# Substitutions in an antibody Fv against a Bacillus fibronectin type III domain

A surface made mostly of loops, mixing oily side chains with polar groups, sets a binder two tasks: cover the nonpolar parts closely, and supply partners for the polar groups it takes away from water. Here that surface belongs to a fibronectin type III domain-containing protein from Bacillus. All structures and outcomes below are computed predictions, not laboratory measurements.

Target: MSWSPVVYDGGIKEYQIIRNGKQVGTSVTTTYKDTGLTGDTTYSYQIKAVANNGLISSLSAELSVKTNASGS

Starting Fv: VH: QVQLVESGPEMRKPGESLKISCKTSGYNLKDRYNAWVRQLPGKGLQWMGIIYPAEGEIRYHPSVQGHVTMSTDSSLTTAYLQWSSLKASDTGIYYCARVQRLFNEPGGISSWGQGTLVTVSS VL: DIQLTQSPDSLAVSLGERATINCKSSQSLLDSDFGQNYLAWYQHKSGQPPKLLFFWASIRESGVSDRFSGSGSGTDFTLTIDNLQAEDVALYYCQHFRDYPFNFGQGTKLEIK

Folding the sequences together gives this model.
């Protein structure tokens, strides 16, 4: 999955990836490859941005993603 | 290193035009707010307006609407403030200002130009 | 338009004591969705551009002494300077970024008593 960069003047350290309300990983870019998913299933993703000074944004809008039959 | 370098002091007569500049470095105006803030003699700080080039957004304080124009250059590295017809009451110090963008929201004015003294007298 | 009223207009405080400056907004500066107050504090010394002290009411800008603190929410905000030093003599302003126009308060002059 991918998203638009979030602007913070001091810089963004990383993003937290939230799947169905739970954090499942982090990314230092604007993309994330989720794994271990059930095939042919819709998941809801949101992100939080973490600034270099430790401040954390509110949740992004939800993004629904449907997996392929193979679960990727 | 964020820097805002304003053009030098200006002396004019009422009715003359003027365009002052603010050269930015260490960031690009494309997805950032630029503001102008003035201080008239014996007065406090006054917000004049803001420009956000990415959305083509320009907002003026009502007290200067129609009297000044804010703009940027095509490379989005210089902001401008201009008058088509100066008044003596325009005498003051004019600050170029960078408004923080923090998780896409405004914060405060983190960086200021050195100020441009504009003197308008007959 | 949202107006900011500072109090007092001026104050004199002895070295080492606490200075308190209030800023009252005519409307709430809190964004319930974002969860932050759109208020900033500035210090302005003669011959210099203003210096940002706090954004979002209480978040200290880098390089600002921990003797300064910002607090409040909604319509009532406070700037506090503990252990006042001679270099703290300045004008102090609040400013909001809730809705256009982004007005400043009228300023508060801080002097040594």
């Amino acid at each position: 999955m991918s998203w638009s960069p979030v602007v913070y003047d001091g810089g963004i350290k990383e993003y937290q990836i939230i799947r169905n309300g739970k954090q499942v990983g982090t990314s230092v870019t604007t993309t994330y490859k989720d794994t271990g998913l059930t095939g042919d299933t819709t998941y809801s993703y949101q992100i939080k941005a973490v600034a270099n000074n430790g401040l954390i944004s509110s949740l992004s809008a939800e993004l629904s993603v449907k997996t392929n039959a193979s679960g990727s | 290193q964020v820097q805002l370098v304003e053009s030098g002091p200006e002396m004019r007569k009422p009715g003359e035009s003027l365009k002052i500049s603010c050269k930015t470095s260490g960031y690009n105006l494309k997805d950032r707010y630029n503001a102008w803030v003035r201080q008239l003699p014996g007065k406090g700080l006054q917000w004049m307006g803001i420009i956000y080039p990415a959305e083509g957004e320009i907002r003026y304080h009502p007290s200067v609407q129609g009297h000044v124009t804010m703009s940027t250059d095509s490379s989005l590295t210089t902001a401008y403030l201009q008058w088509s017809s100066l008044k003596a009451s325009d005498t003051g110090i004019y600050y170029c200002a960078r408004v923080q963008r923090l998780f896409n929201e405004p914060g405060g004015i983190s960086s200021w130009g050195q100020g441009t003294l504009v003197t308008v007298s007959s | 338009d949202i107006q900011l009223t500072q109090s007092p207009d001026s104050l004199a405080v002895s070295l080492g004591e606490r200075a308190t400056i209030n800023c009252k907004s005519s409307q709430s500066l809190l964004d319930s969705d974002f969860g932050q107050n759109y208020l900033a504090w500035y210090q302005h010394k003669s011959g210099q551009p203003p210096k940002l002290l706090f954004f979002w009411a209480s978040i200290r800008e880098s390089g600002v002494s921990d003797r300064f603190s910002g607090s409040g929410s909604g319509t009532d905000f406070t700037l506090t300077i503990d252990n006042l030093q001679a270099e703290d003599v300045a004008l102090y302003y609040c400013q909001h970024f809730r809705d256009y126009p982004f007005n400043f308060g009228q300023g508060t002059k801080l002097e040594i008593k």

Binder residues are marked VH or VL and numbered sequentially along each chain, without an antibody numbering scheme; unmarked residues are the target's. Each variant is made from, and compared with, the best design so far, called the reference.

Variant 1. VL Phe34Ile replaces a ring in CDR-L1 with a smaller, branched side chain. The starting Fv has no reliable placement on the target, so no contacts can be assigned to VL Phe34. Is the variant expected to keep, gain or lose binding? Prediction: it is likely to gain, and it becomes the reference. The Fv now takes up a defined position, with VL Ile34 against Ser58. The ring may have been too bulky to let this loop settle.

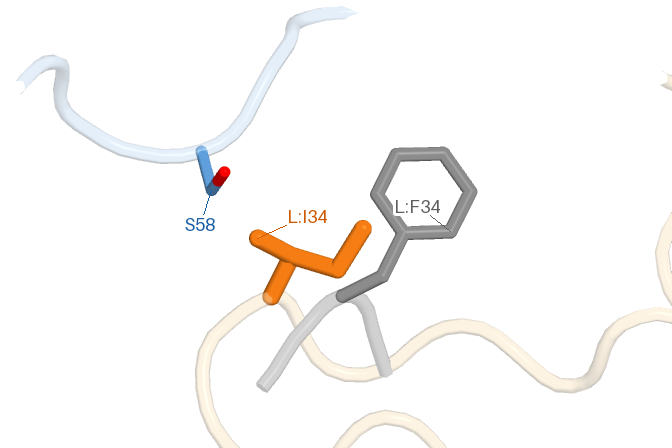
VL Phe34Ile beside Ser58, with the old side chain gray, the new one orange and the target's residues blue. These views use one predicted model apiece and draw its polar contacts as dashes; the text counts only contacts that most of the models share.

Variant 2. VH Phe103Ser alters a CDR-H3 residue that touches Val6, Tyr8, Ile12, Ala49, Ala51, Leu55, Ile56 and Ser57 and shares a backbone hydrogen bond with Val7. Is this an improvement or a regression in predicted binding? Prediction: a large regression. The Fv can no longer be placed reliably. A small, polar serine presumably leaves empty the mostly hydrophobic pocket that the ring fills.

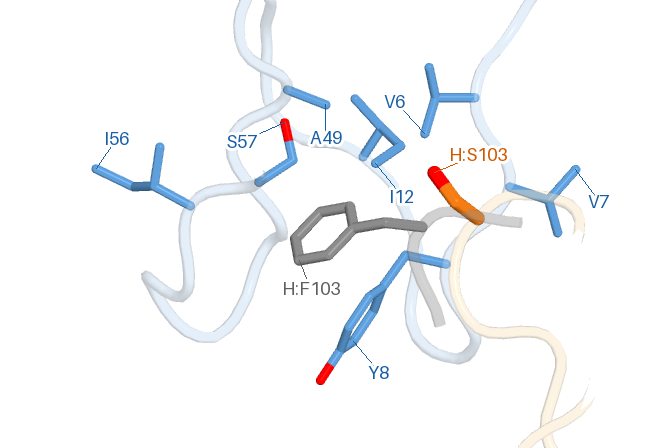
VH Phe103Ser, laid onto the reference's pose, among Val6, Val7, Tyr8, Ile12, Ala49, Ile56 and Ser57.

Variant 3. VH Gln100Met and VH Arg101Glu come together in CDR-H3. The glutamine grazes Asp9, while the arginine rests against Val7 and hydrogen-bonds to Asp9 through its backbone. Is predicted binding lost? Prediction: yes, it declines, and the binding mode becomes uncertain. A glutamate near Asp9 could be repelled, but this pair alone cannot show which substitution is responsible.

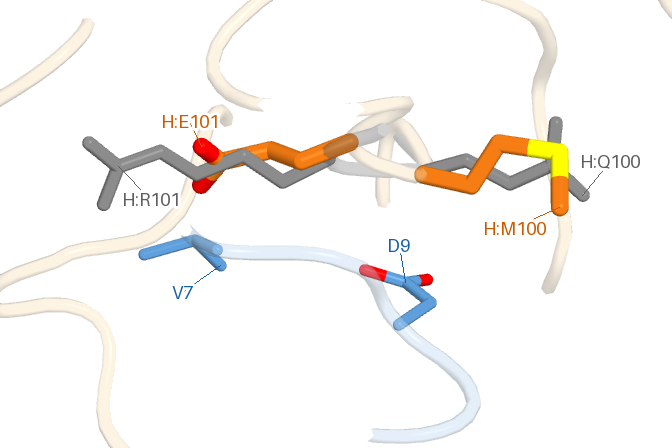
VH Gln100Met and VH Arg101Glu near Val7 and Asp9.

Variant 4. VH Arg101Asn puts a short, neutral amide in place of the arginine that meets Val7 and Asp9. How does modelled binding compare with the reference? Prediction: it is comparable, and the reference stands. The asparagine keeps the Val7 contact and the backbone bonds to Asp9; elsewhere, VH Asp31 reaches Val7 and VL Phe55 reaches Leu55. The positive charge seems dispensable, probably because the main chain makes the hydrogen bonds.

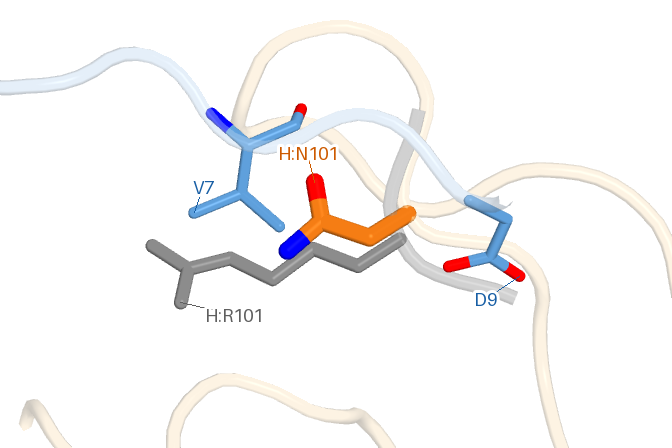
VH Arg101Asn beside Val7 and Asp9.

Variant 5. VH Leu102Ile exchanges the CDR-H3 leucine lying against Tyr8 for its isomer. Is there any predicted binding benefit? Prediction: none; it is a severe liability. No dependable arrangement of the complex remains. Size and hydrophobicity hardly change, so shape is the likely cause: isoleucine branches closer to the backbone, which may disturb the loop or its fit to Tyr8.

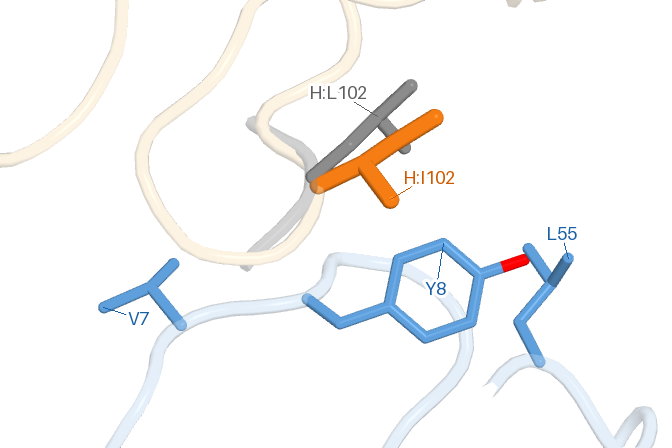
VH Leu102Ile with Val7, Tyr8 and Leu55.

Variant 6. VH Arg98Lys changes the residue at the base of CDR-H3 that forms a salt bridge with Asp9. Should we expect binding to be kept, gained or lost? Prediction: it is likely to be kept, and the reference is unchanged. Lysine makes the same salt bridge, suggesting that another long, positive side chain can stand in for arginine.

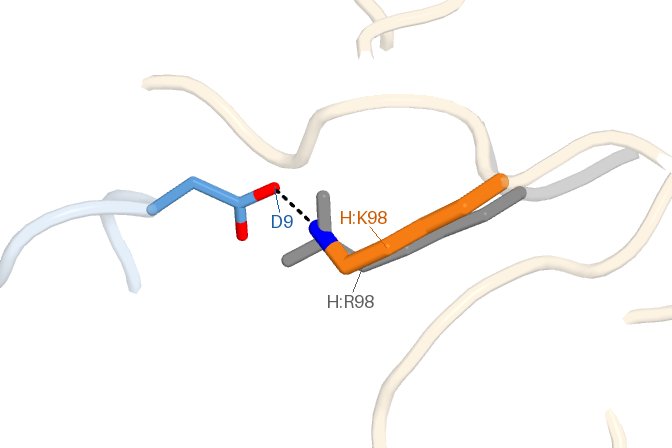
VH Arg98Lys next to Asp9.

Variant 7. VH Val99Asn makes a CDR-H3 position polar where valine only brushes Asp9. Does computed binding improve or regress? Prediction: neither; it is on par, and the substitution is not retained. The asparagine has no lasting contact with the target, while VL Trp56 comes to lie against Tyr8. The valine's marginal contact apparently contributes little.

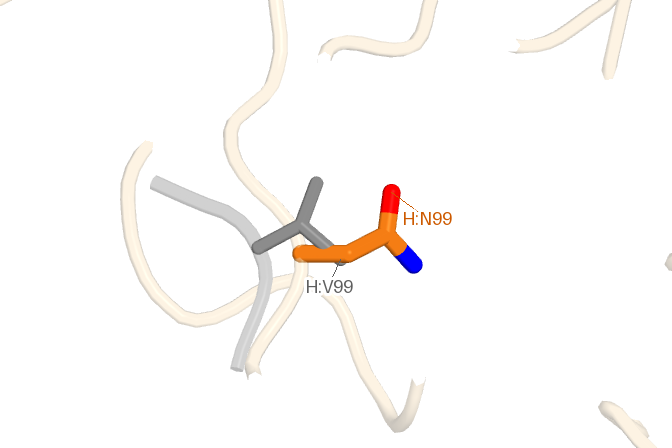
VH Val99Asn, with no target residue near enough to be drawn.

Variant 8. VH Leu102Tyr puts an aromatic ring where leucine meets Tyr8. Does the modelled complex lose binding? Prediction: yes, it declines steeply. The Fv's position is no longer well defined. Aromatic rings can stack, but this one may be too large for the space. Together with the isoleucine result, this suggests a position that selects for leucine's particular shape.

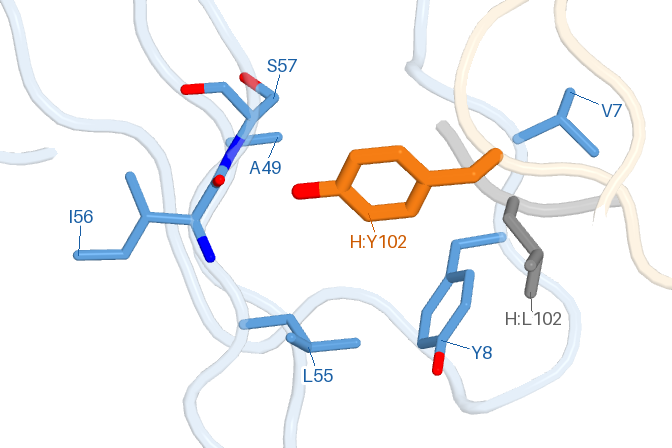
VH Leu102Tyr among Val7, Tyr8, Ala49, Leu55, Ile56 and Ser57.

Variant 9. VL Ile34Asn replaces the isoleucine touching Ser58 with a polar residue of similar size. Where does predicted binding stand against the reference? Prediction: about level, so isoleucine stays. Asparagine also touches Ser58. Since both fare better than the original phenylalanine, modest size probably matters more here than hydrophobicity.

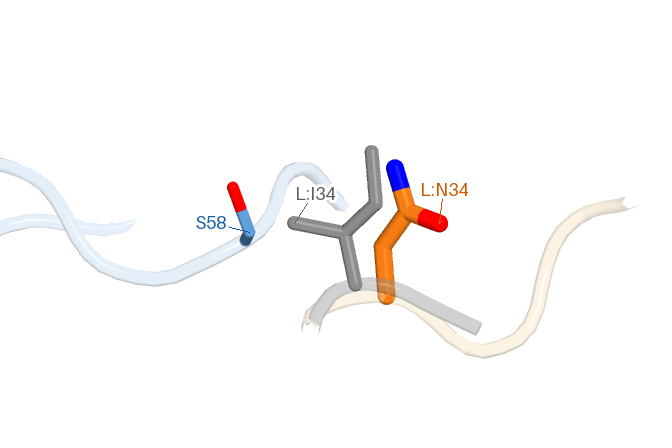
VL Ile34Asn beside Ser58, with the old binder laid onto the new pose.

Variant 10. VH Phe103Leu puts an aliphatic side chain in place of the ring lodged among Val6, Tyr8, Ile12 and their neighbours. Is any binding benefit expected? Prediction: no, it does great harm. The complex has no trustworthy pose. Hydrophobicity alone appears insufficient, perhaps because leucine lacks the reach and flat face needed to meet the pocket's walls.

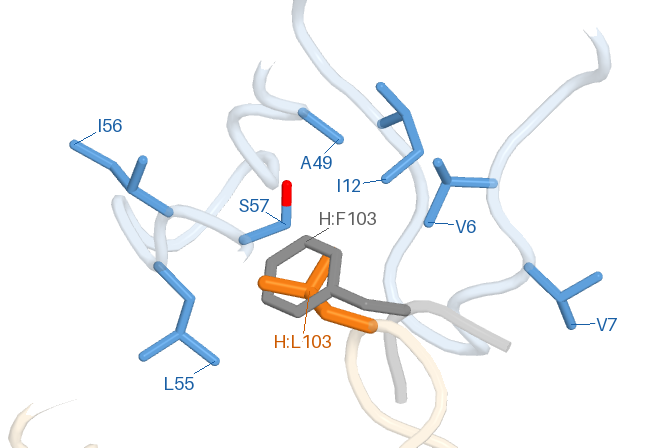
VH Phe103Leu among Val6, Val7, Ile12, Ala49, Leu55, Ile56 and Ser57.

Variant 11. VH Gln100Met, now by itself, removes the amide that lightly touches Asp9. Is the variant expected to keep, gain or lose binding? Prediction: it is likely to lose binding, and its placement is uncertain. So faint a contact does not explain the result; glutamine may help shape the loop. Methionine alone could account for the decline in variant 3, leaving the glutamate's effect unresolved.

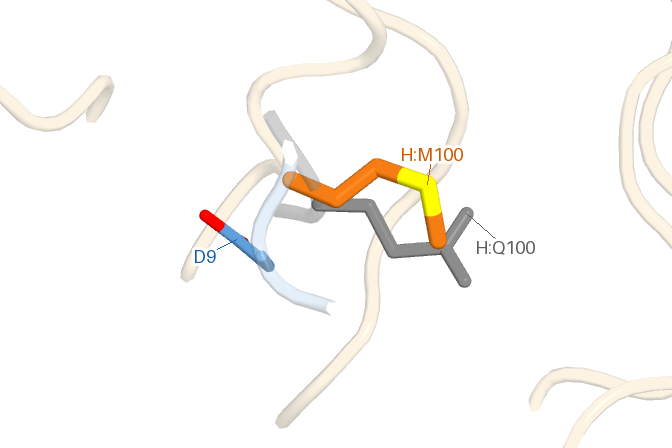
VH Gln100Met near Asp9.

Variant 12. VH Arg98Pro introduces a cyclic residue where arginine pairs with Asp9. For predicted binding, is that an improvement or a regression? Prediction: a major regression, with no settled binding mode. Proline cannot make the salt bridge, but it also removes a backbone NH and restricts the chain. Unlike lysine, it may distort the base of CDR-H3, so the loss need not reflect charge.

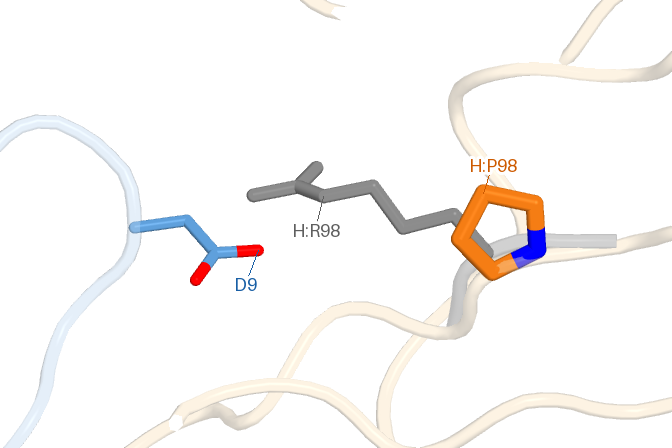
VH Arg98Pro, laid onto the reference's pose, near Asp9.

Variant 13. VH Phe103Met is paired with VL Ile34Thr, changing both the ring in the hydrophobic pocket and the residue against Ser58. Is computed binding lost? Prediction: yes, it falls sharply. The Fv cannot be positioned with confidence. Neither substitution is isolated, though methionine is the stronger suspect, since VL position 34 tolerates asparagine and VH position 103 tolerates neither serine nor leucine.

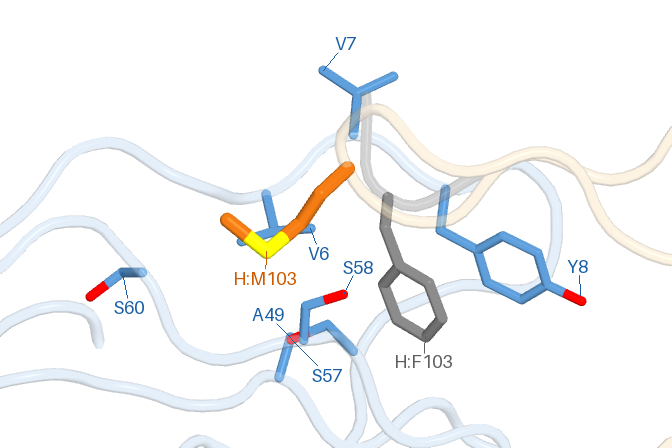
VH Phe103Met with Val6, Val7, Tyr8, Ala49, Ser57, Ser58 and Ser60.

Variant 14. VH Phe103Met now accompanies VL Ile59Met. The phenylalanine occupies the pocket, and the CDR-L2 isoleucine leans on Leu55. How does the pair compare with the reference in modelled binding? Prediction: it is far worse, again without a reliable pose. The shared substitution suggests that flexible methionine is a poor replacement for the rigid ring, although a cost from VL Ile59Met cannot be excluded.

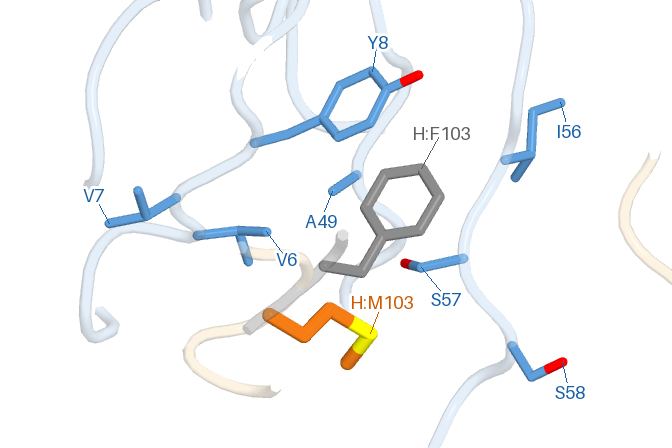
VH Phe103Met with Val6, Val7, Tyr8, Ala49, Ile56, Ser57 and Ser58.

Variant 15. VH Arg101Ile places a branched hydrocarbon where arginine touches Val7 and bonds through its backbone to Asp9. Does it bring any predicted binding benefit? Prediction: yes, and this variant becomes the reference. Isoleucine keeps those contacts, VL Trp56 now rests against Tyr8, and the salt bridge from VH Arg98 to Asp9 disappears. Isoleucine may suit the nonpolar Val7, or steady the backbone, better than arginine or asparagine. The lost salt bridge is apparently not essential, which favors a backbone explanation for variant 12.

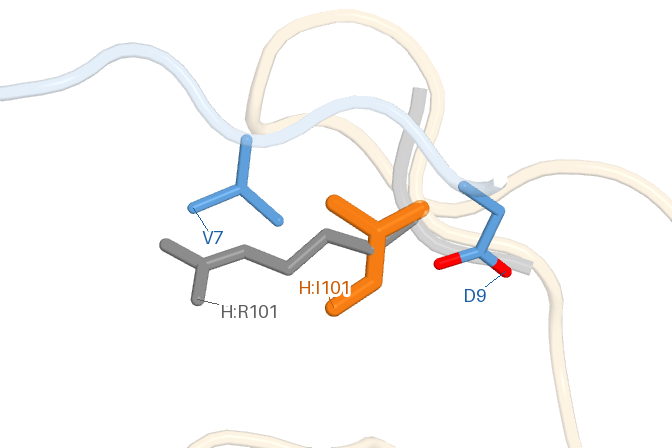
VH Arg101Ile beside Val7 and Asp9.

Variant 16. VH Glu105Arg reverses a charge in CDR-H3, and VL Phe97Tyr adds a hydroxyl in CDR-L3. Neither original residue is in sustained contact with the target. Should we expect binding to be kept, gained or lost? Prediction: a gain is likely, and both substitutions enter the reference. The new residues also lack persistent target contacts, but VL Gln36 now meets Leu55, and VL Trp56 trades its packing against Tyr8 for a hydrogen bond to it. The effect is probably indirect, through loop positioning, and cannot be credited to either substitution alone.

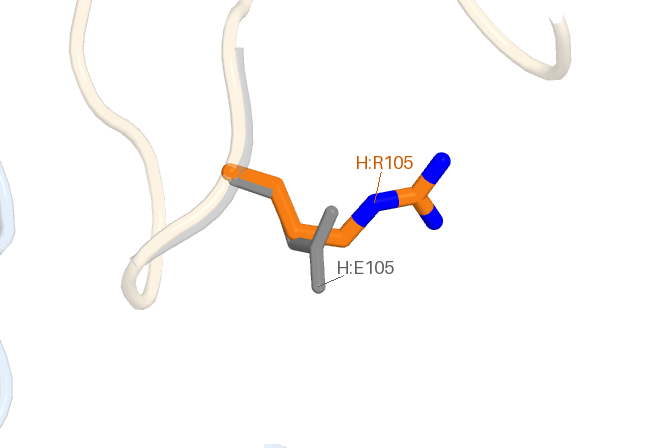
VH Glu105Arg, with no target residue close enough to be shown.

Variant 17. VL Gly35Asn adds a side chain to a CDR-L1 position that has no regular contact with the target. Is predicted binding improved or set back? Prediction: neither; it matches the reference, which stays. Asparagine makes no lasting contact either, and the loop seems to have room for it.

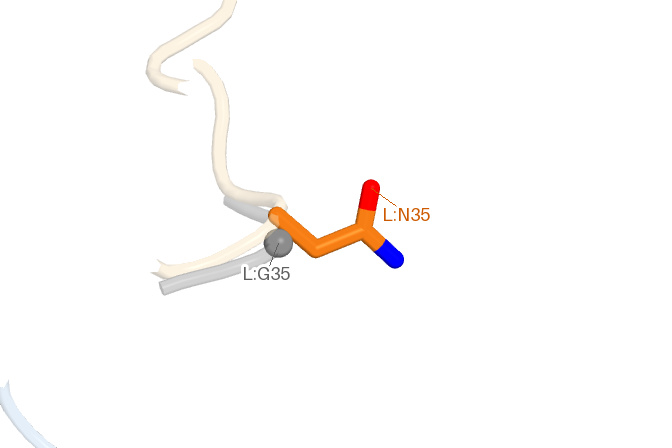
VL Gly35Asn, with no target residue within drawing range.

The best design overall is variant 16, carrying VH Arg101Ile, VH Glu105Arg, VL Phe34Ile and VL Phe97Tyr. It is predicted to bind far better than the starting Fv, though its modelled interface is only moderately certain.

Final Fv: VH: QVQLVESGPEMRKPGESLKISCKTSGYNLKDRYNAWVRQLPGKGLQWMGIIYPAEGEIRYHPSVQGHVTMSTDSSLTTAYLQWSSLKASDTGIYYCARVQILFNRPGGISSWGQGTLVTVSS VL: DIQLTQSPDSLAVSLGERATINCKSSQSLLDSDIGQNYLAWYQHKSGQPPKLLFFWASIRESGVSDRFSGSGSGTDFTLTIDNLQAEDVALYYCQHYRDYPFNFGQGTKLEIK

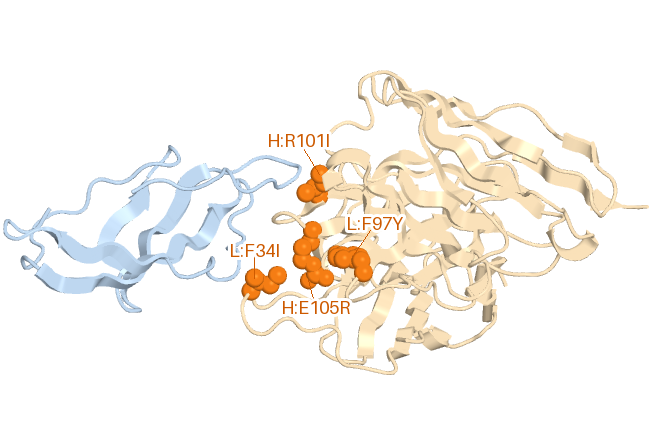
The whole final complex, with the target pale blue, the binder pale orange and the side chains that differ from the start as orange spheres.

For this target, the predictions favor an interface centred on CDR-H3. VH position 103 calls for phenylalanine in the pocket around Val6, Tyr8, Ile12, Ala49 and Ile56; other aromatics are untested. VH position 102 calls for leucine against Tyr8, and VH position 101 does best with isoleucine beside Val7. Backbone hydrogen bonds secure this stretch, from VH Ile101 to Asp9 and from VH Phe103 and VH Asn104 to Val7. In the final model, the salt bridge to Asp9 comes from VH Arg32.

The light chain covers the neighbouring loop. VL Asp33 touches Ser58, and VL position 34, next to Ser57 and Ser58, favors a modest side chain, polar or nonpolar. VL Gln36, VL Trp56 and VL Ile59 gather around Leu55, with the tryptophan also hydrogen-bonding to Tyr8. VH Arg105 and VL Tyr97 are favored as a pair.

The predictions argue against smaller or nonaromatic residues at VH 103, isoleucine or tyrosine at VH 102, methionine at VH 100, proline at VH 98 and phenylalanine at VL 34. At the centre of this site, they favor matching a side chain's shape as well as its hydrophobicity.